Scientist: The target is a bile salt-activated lipase-like protein from Schistocerca, or possibly one domain of it: MLTEKGVADMKENFTALIGSQLPLPTEEQRTRAAEQLEQFYFGDEGYSTDDMQAVVDLLSDLYFIQPADSFARDVANSSNIPVHFYYFSYNGTGSIEYGMMHAGETSYLFPKRILGPDTDPNSNDGKVASQLTTLWTNFPKYGDPAPSGSPVVWEKLTANASNYLDMKLEFVTRHDFLKERMDFWREILSS

The starting minibinder is: MKKKKSRIIIIPLDPFDSDDPIFILIQGDPDEIDFSPLPSYIVIAIDEDGENIKISTYSSDDDQ

Computed backbone of the complex, before any changes:
Amino acid sequence: MLTEKGVADMKENFTALIGSQLPLPTEEQRTRAAEQLEQFYFGDEGYSTDDMQAVVDLLSDLYFIQPADSFARDVANSSNIPVHFYYFSYNGTGSIEYGMMHAGETSYLFPKRILGPDTDPNSNDGKVASQLTTLWTNFPKYGDPAPSGSPVVWEKLTANASNYLDMKLEFVTRHDFLKERMDFWREILSS
Amino acid sequence: MKKKKSRIIIIPLDPFDSDDPIFILIQGDPDEIDFSPLPSYIVIAIDEDGENIKISTYSSDDDQ
């Protein structure tokens, strides 16, 4: 996609290539939505790698961000079951290490390191790691990531509101996850 | 009565970033949840007793 050949293919065939990825029933709807996507991310000039952030935003929204938001809302709409949505936005010096576990041929990631290799537990990274570990253990134990008495207030995501926990230095409930982009996608995919 | 509730952690996979910044937590029956909106993901389902853990992965890369 980001090679010179991939750029040339996308430039010539944006509507067909992107449209084919959209969950819409007719070719006319897919073509129309793809044209709106091109205008939204790239403007009148159309697809280009001159603004790589626009390319990254489009691809992330198409394959990851928008599907996750849509999935969470669908579950909240179709069930009377709480949905909790986490967004990890902390920009620290270390990273959370995930452990691999195998159950037969299936493997999965599970957070297994609370602190980075040399992370001071009293540092910002250490405090974030501790809070993350607490949330990760509360849900399996209690079915509630923030049970009564927890210092973290967490609002449920609903079919009409993408409430989420923004996980940075201070864990904070926020509303309307990526509102402008997610609203645009909802309009495009609902017609 | 016959409804089984698991504690389910869903980790959508971002093909453009090795860190997975989104986690979705629900309680329910994983067999009744429609995962079709997600192109790639990991599901960790823990039964009510915490004794059984089911892990499933899915990727649509094979369709490319």
């Amino acid at each position: 996609m980001l090679t010179e050949k991939g750029v040339a293919d996308m430039k010539e065939n944006f509507t067909a290539l992107i449209g084919s990825q959209l969950p819409l029933p007719t070719e006319e709807q897919r073509t129309r939505a793809a044209e709106q996507l091109e205008q939204f991310y790239f403007g009148d000039e159309g697809y280009s790698t001159d603004d790589m952030q626009a390319v990254v935003d489009l691809l992330s929204d198409l394959y990851f961000i928008q599907p996750a938001d849509s999935f969470a809302r669908d579950v909240a709409n179709s069930s009377n079951i709480p949905v909790h949505f986490y967004y990890f936005s902390y920009n620290g010096t270390g990273s959370i290490e995930y452990g691999m576990m195998h159950a037969g041929e299936t493997s999965y990631l599970f957070p297994k390191r609370i602190l980075g290799p040399d992370t001071d537990p009293n540092s910002n990274d250490g405090k974030v790691a501790s809070q993350l570990t607490t949330l990760w253990t509360n849900f399996p134990k209690y079915g509630d990531p923030a049970p009564s008495g927890s210092p973290v207030v967490w609002e449920k995501l609903t079919a009409n509101a993408s409430n989420y926990l923004d996980m940075k230095l201070e864990f904070v409930t926020r509303h309307d996850f990526l509102k402008e982009r997610m609203d645009f996608w909802r309009e495009i995919l609902s017609s | 009565m016959k409804k089984k509730k698991s504690r389910i952690i869903i980790i959508p996979l971002d093909p453009f970033d090795s860190d997975d910044p989104i986690f979705i937590l629900i309680q329910g029956d994983p067999d009744e949840i429609d995962f079709s909106p997600l192109p790639s993901y990991i599901v960790i389902a823990i039964d009510e007793d915490g004794e059984n853990i089911k892990i499933s992965t899915y990727s649509s890369d094979d369709d490319q």

Colleague: The structures and binding effects here are all predictions from modelled interfaces, not measurements.

Scientist: Does I22W improve the binder's fit against the target?

Colleague: No, predicted binding is far worse. Ile22 sits on the binder's second strand and rests against the target's Phe64, Ala68 and Phe85, while its neighbours make backbone hydrogen bonds to a target strand. With tryptophan there, the binder cannot be placed reliably, so the new contacts are unknown. Possibly the indole ring is too large to fit while the strands stay paired. The starting design remains the running best.

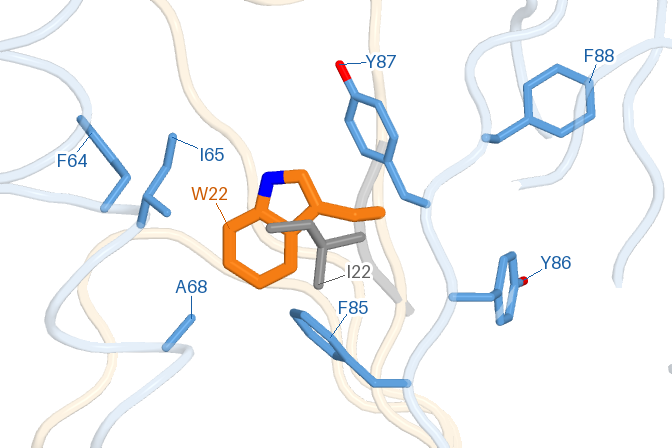
Close-up of I22W, with the old side chain in gray, the new one in orange, and target residues including Phe64, Ala68 and Phe85 in blue. These views use one predicted model apiece and draw its polar contacts as dashes; the text follows the consensus of the predictions, so the two can differ.

Scientist: What would you expect P15M to do to the strength of binding, if anything?

Colleague: Probably weaken it. Pro15 lies in a binder loop against the target's Tyr63, and methionine keeps that contact. The binder's Ile11 and Pro21 even pick up the target's Leu109 and Tyr98, respectively, so the contacts don't explain the decline. Proline restricts the backbone, and losing that restraint may make the loop costlier to order.

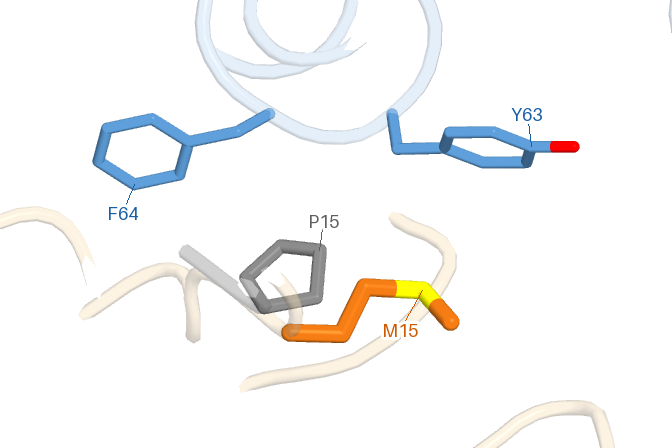
P15M beside the target's Tyr63 and Phe64.

Scientist: Does I22F reduce the binder's affinity for the target?

Colleague: Yes, predicted affinity drops sharply. As with tryptophan, no trustworthy bound arrangement emerges to compare with isoleucine's seat on the target's Phe64, Ala68 and Phe85. Both aromatic swaps fare badly, which suggests that hydrophobicity is not enough and that this site suits a smaller, aliphatic side chain. The binder keeps Ile22.

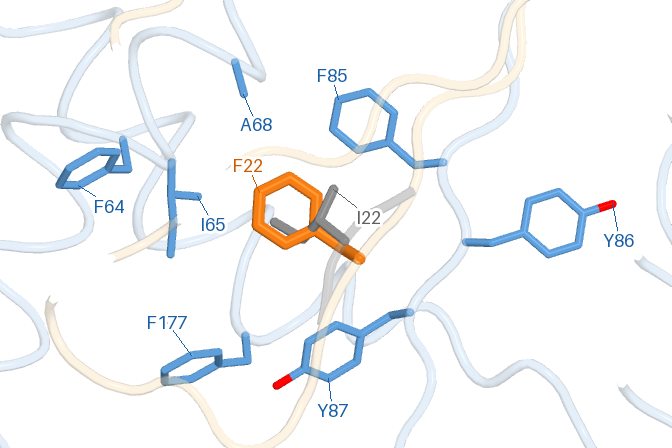
I22F among target residues including Phe64, Ala68, Phe85 and Phe177.

Scientist: Does D20P improve complementarity at the interface?

Colleague: Yes, modelled binding improves. Asp20, in the loop leading into the binder's second strand, only grazes the target's Tyr98. Proline instead settles against the target's Tyr87 and Ser89. Elsewhere, binder Arg7 gains target Tyr142, while binder Pro39 loses target Tyr63. A nonpolar ring is probably easier to lay against tyrosine than a charged carboxylate, and it may also preshape the loop. This mutant becomes the running best.

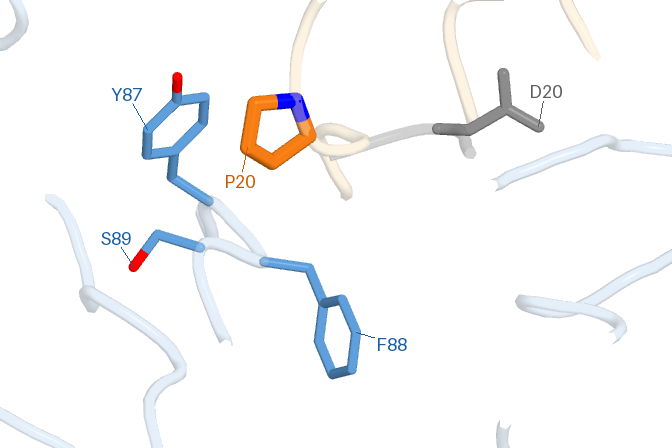
D20P, with the old binder laid onto the new pose, near the target's Tyr87, Phe88 and Ser89.

Scientist: What effect, if any, would you expect from F35V?

Colleague: Probably weaker binding. Phe35 is one of several binder loop residues gathered around Phe71, on a target helix. Valine still reaches that ring, but the binder's Pro37 no longer does. Binder Arg7 also loses target Tyr142, although binder Pro39 regains target Tyr63. I would infer that the smaller side chain leaves the hydrophobic cluster less well filled. Phenylalanine stays.

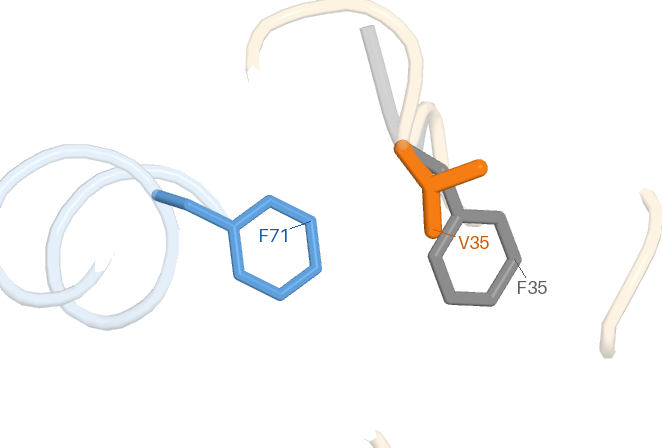
F35V next to the target's Phe71.

Scientist: Does I46M lower the affinity?

Colleague: No, predicted affinity is about the same. Ile46, on the binder's third strand, touches the target's Pro140, and methionine does likewise. This contact seems to accept either a branched or a flexible hydrophobic side chain. The swap is not carried forward.

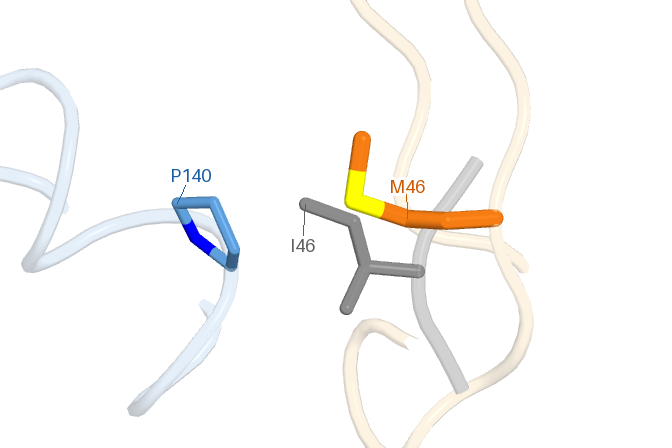
I46M next to the target's Pro140.

Scientist: Does P21W make the two surfaces a better match?

Colleague: No, computed binding is essentially unchanged. The binder's loop residue Pro21 makes a backbone hydrogen bond with the target's Phe88 and lies against both that residue and the target's Tyr98. Tryptophan retains the hydrogen bond and the tyrosine contact but gives up the packing with phenylalanine. Its extra bulk brings no evident benefit, so the running best stands.

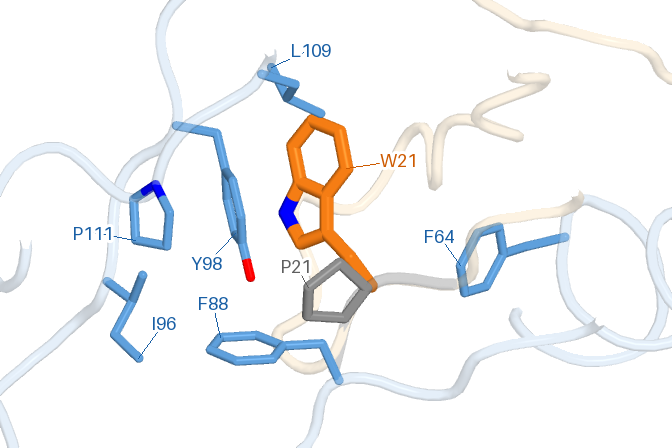
P21W with target residues including Phe64, Phe88 and Tyr98.

Scientist: What would L13A do to binding strength, if anything?

Colleague: Probably nothing. Leu13, in a binder loop, merely brushes the target's Phe64, and alanine is similarly marginal against the target's Tyr63 and Phe64. Binder Ile24 gains a contact with target Ala68, with no clear overall effect. The leucine apparently contributes little to the interface, and the swap is set aside.

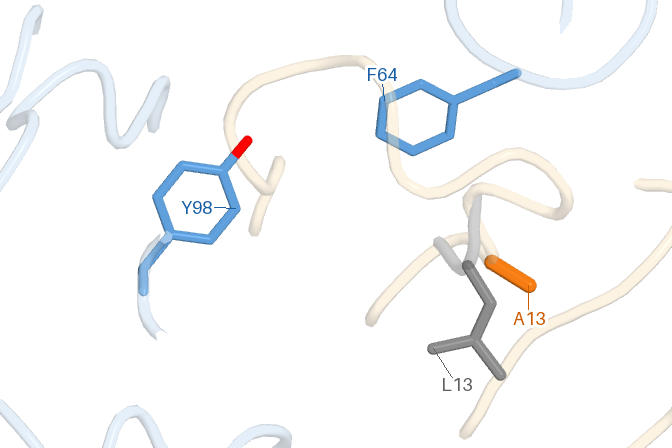
L13A with the target's Phe64 and Tyr98.

Scientist: Does P21N reduce affinity for the target?

Colleague: No, it is expected to leave it much as it is. Asparagine preserves the backbone hydrogen bond and the packing with the target's Phe88, and trades the target's Tyr98 for its Tyr87. Binder Arg7 loses target Tyr142. Since proline, tryptophan and asparagine fare alike, the backbone bond they share may matter more than the side chain. The running best still carries only D20P.

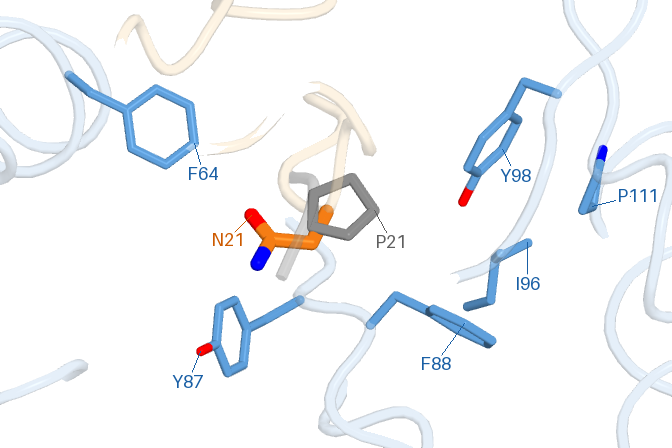
P21N with target residues including Tyr87, Phe88 and Tyr98.

Scientist: Does F23G improve complementarity with the target?

Colleague: Yes, predicted binding improves greatly. Phe23, on the binder's second strand, forms a backbone hydrogen bond with the target's Tyr86 and presses against that residue and the target's Trp136. Glycine keeps only the hydrogen bond. Further along the strand, binder Ile24 gains target Ala68 and binder Leu25 gains target Trp154, while elsewhere binder Arg7 loses target Tyr142.

Scientist: How can removing a ring that touches the target help?

Colleague: Touching does not guarantee a comfortable fit. The ring may hold the strand slightly away, so that removing it lets the neighbours settle in. That is an inference, and glycine is usually unfavorable in strands, so it is no general recipe. The running best is now D20P+F23G.

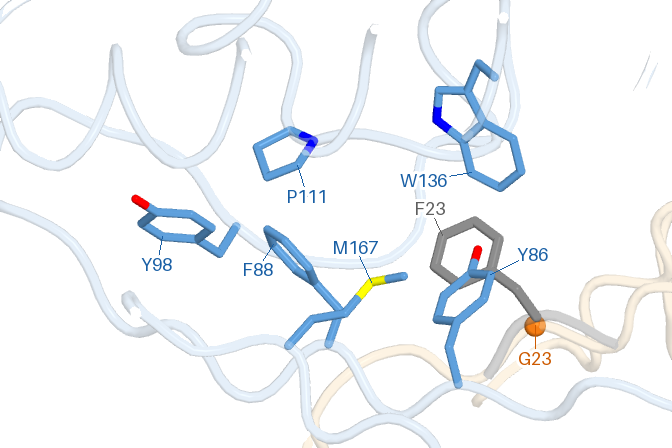
F23G with target residues including Tyr86, Phe88 and Trp136.

Scientist: How would you expect E51K to affect binding, if at all?

Colleague: Probably hardly at all. Neither glutamate nor lysine at this binder loop position makes a lasting contact with the target, which may be why reversing the charge matters so little. Binder Gln27 gains a hydrogen bond to the backbone of target Gly143, but the mutant shows no clear advantage and is not kept.

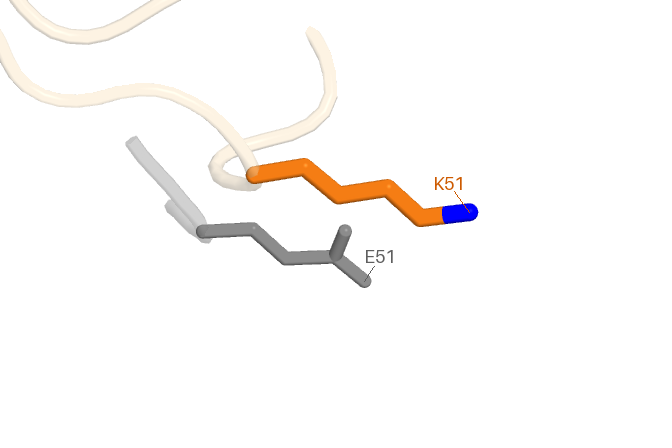
E51K, with no target residue close enough to be drawn.

Scientist: Does P20I reduce the binder's affinity?

Colleague: Yes, it is predicted to. Isoleucine maintains proline's contact with the target's Tyr87 but not with its Ser89. Next door, binder Asp19 loses its hydrogen bond to target Ser60 and its packing against target Phe64 and Ile65. Proline has now outdone both a charged and a hydrophobic residue here, which points to its control of loop shape more than to its nonpolar surface. Proline stays.

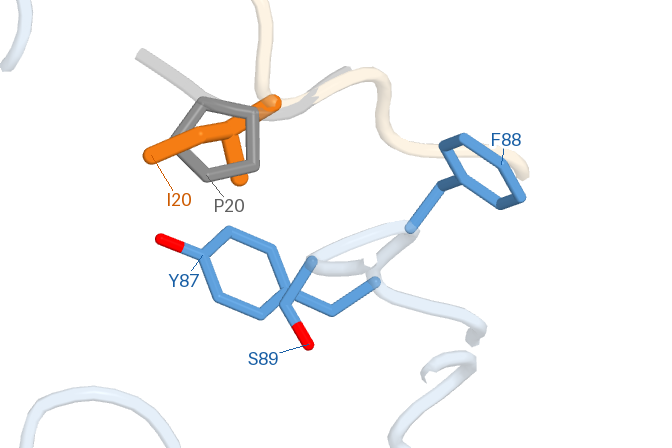
P20I near the target's Tyr87, Phe88 and Ser89.

Scientist: Does Q27N improve the fit at the interface?

Colleague: No, modelled binding stays about level. Gln27, on the binder's second strand, skims the target's Ile81, Pro82, Tyr142 and Gly143. The shorter asparagine sits against that glycine and hydrogen-bonds to its backbone. Such a bond may simply replace one with water, leaving little net gain. The running best is unchanged.

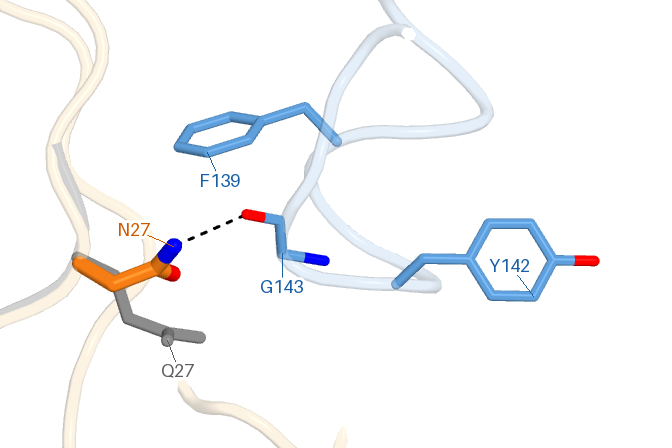
Q27N near the target's Phe139, Tyr142 and Gly143.

Scientist: What do you expect S18D to do to the strength of binding?

Colleague: Probably very little. Ser18, in a binder loop, lightly touches the target's Val56 and Ser60, whereas aspartate finds no consistent partner. Binder Asp19 loses its hydrogen bond to target Ser60 and its contacts with target Phe64 and Ile65, but the binder's Pro20 and Pro21 both come to rest on that phenylalanine. The losses and gains may cancel, and serine is retained.

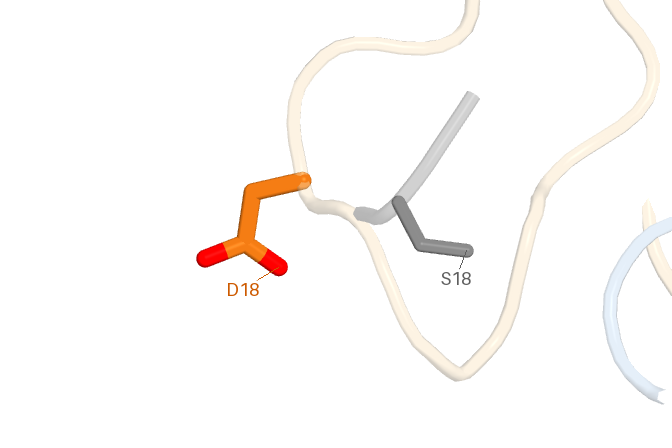
S18D, with the old binder laid onto the new pose and no target residue near enough to be drawn.

Scientist: Does D14L lower affinity for the target?

Colleague: Yes, computed affinity falls. Both aspartate and leucine at this binder loop position contact the target's Phe64, but the surroundings shift. Binder Pro12 leaves target Phe64 and Ala68, and binder Asp19 also leaves that phenylalanine. In exchange, the binder's Pro15, Phe16 and Leu38 gain the target's Phe64, Val56 and Ala68, respectively. Leucine might seem the natural partner for an aromatic ring, yet it may disturb a loop arrangement worth more than the new contacts. Aspartate stays.

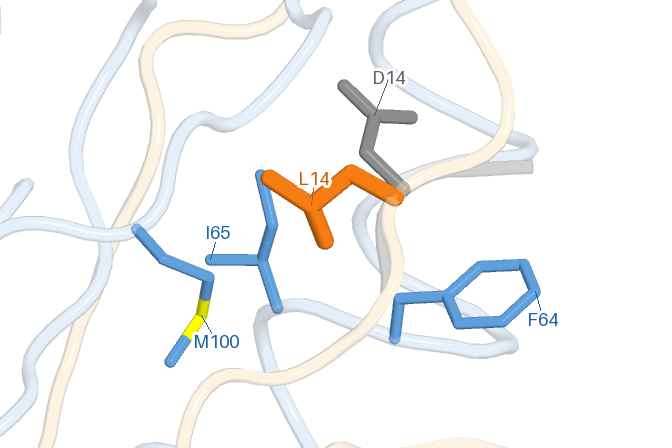
D14L with the target's Phe64, Ile65 and Met100.

Scientist: Which design is best overall?

Colleague: D20P+F23G, which has a confidently modelled interface and is predicted to bind far better than the start. Its sequence is: MKKKKSRIIIIPLDPFDSDPPIGILIQGDPDEIDFSPLPSYIVIAIDEDGENIKISTYSSDDDQ

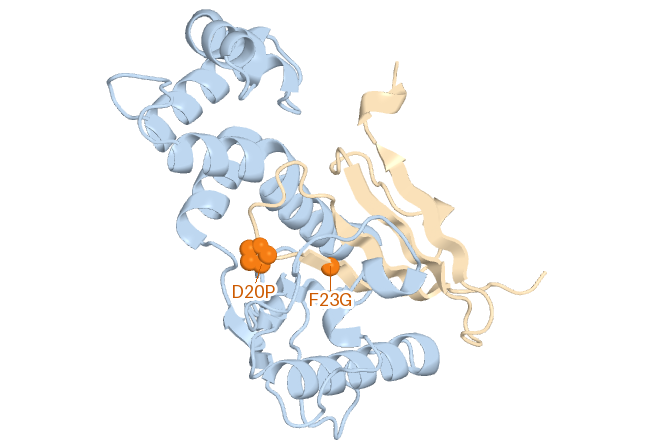
The whole final complex, with the target in pale blue, the binder in pale orange and the changes from the start, D20P+F23G, as orange spheres.

Scientist: So what does this target want from a binder?

Colleague: The predictions favor a strand paired with the target's own, with backbone hydrogen bonds from binder positions 21, 23 and 25 to the target's Phe88, Tyr86 and His84. Aliphatic side chains anchor it: binder Ile22 against target Phe64, Ala68 and Phe85, binder Ile24 against target Phe71 and Phe85, and binder Leu25 against target Trp136, Phe139 and Trp154. Among the residues tried, proline is preferred at binder position 20 and glycine at 23. Around that core, the predictions favor keeping binder Asp14 on target Phe64, binder Pro15 on target Tyr63, and the ring of binder Phe35 on target Phe71.

On the binder, they argue against aromatic bulk at position 22, phenylalanine at 23, shrinking 35 to valine, and putting leucine at 14, methionine at 15 or isoleucine at 20. Positions 13, 18, 21, 27, 46 and 51 tolerate the swaps tried without benefiting. Although the site is largely hydrophobic, the predictions appear to favor a well-seated strand and a well-shaped loop over added hydrophobic bulk.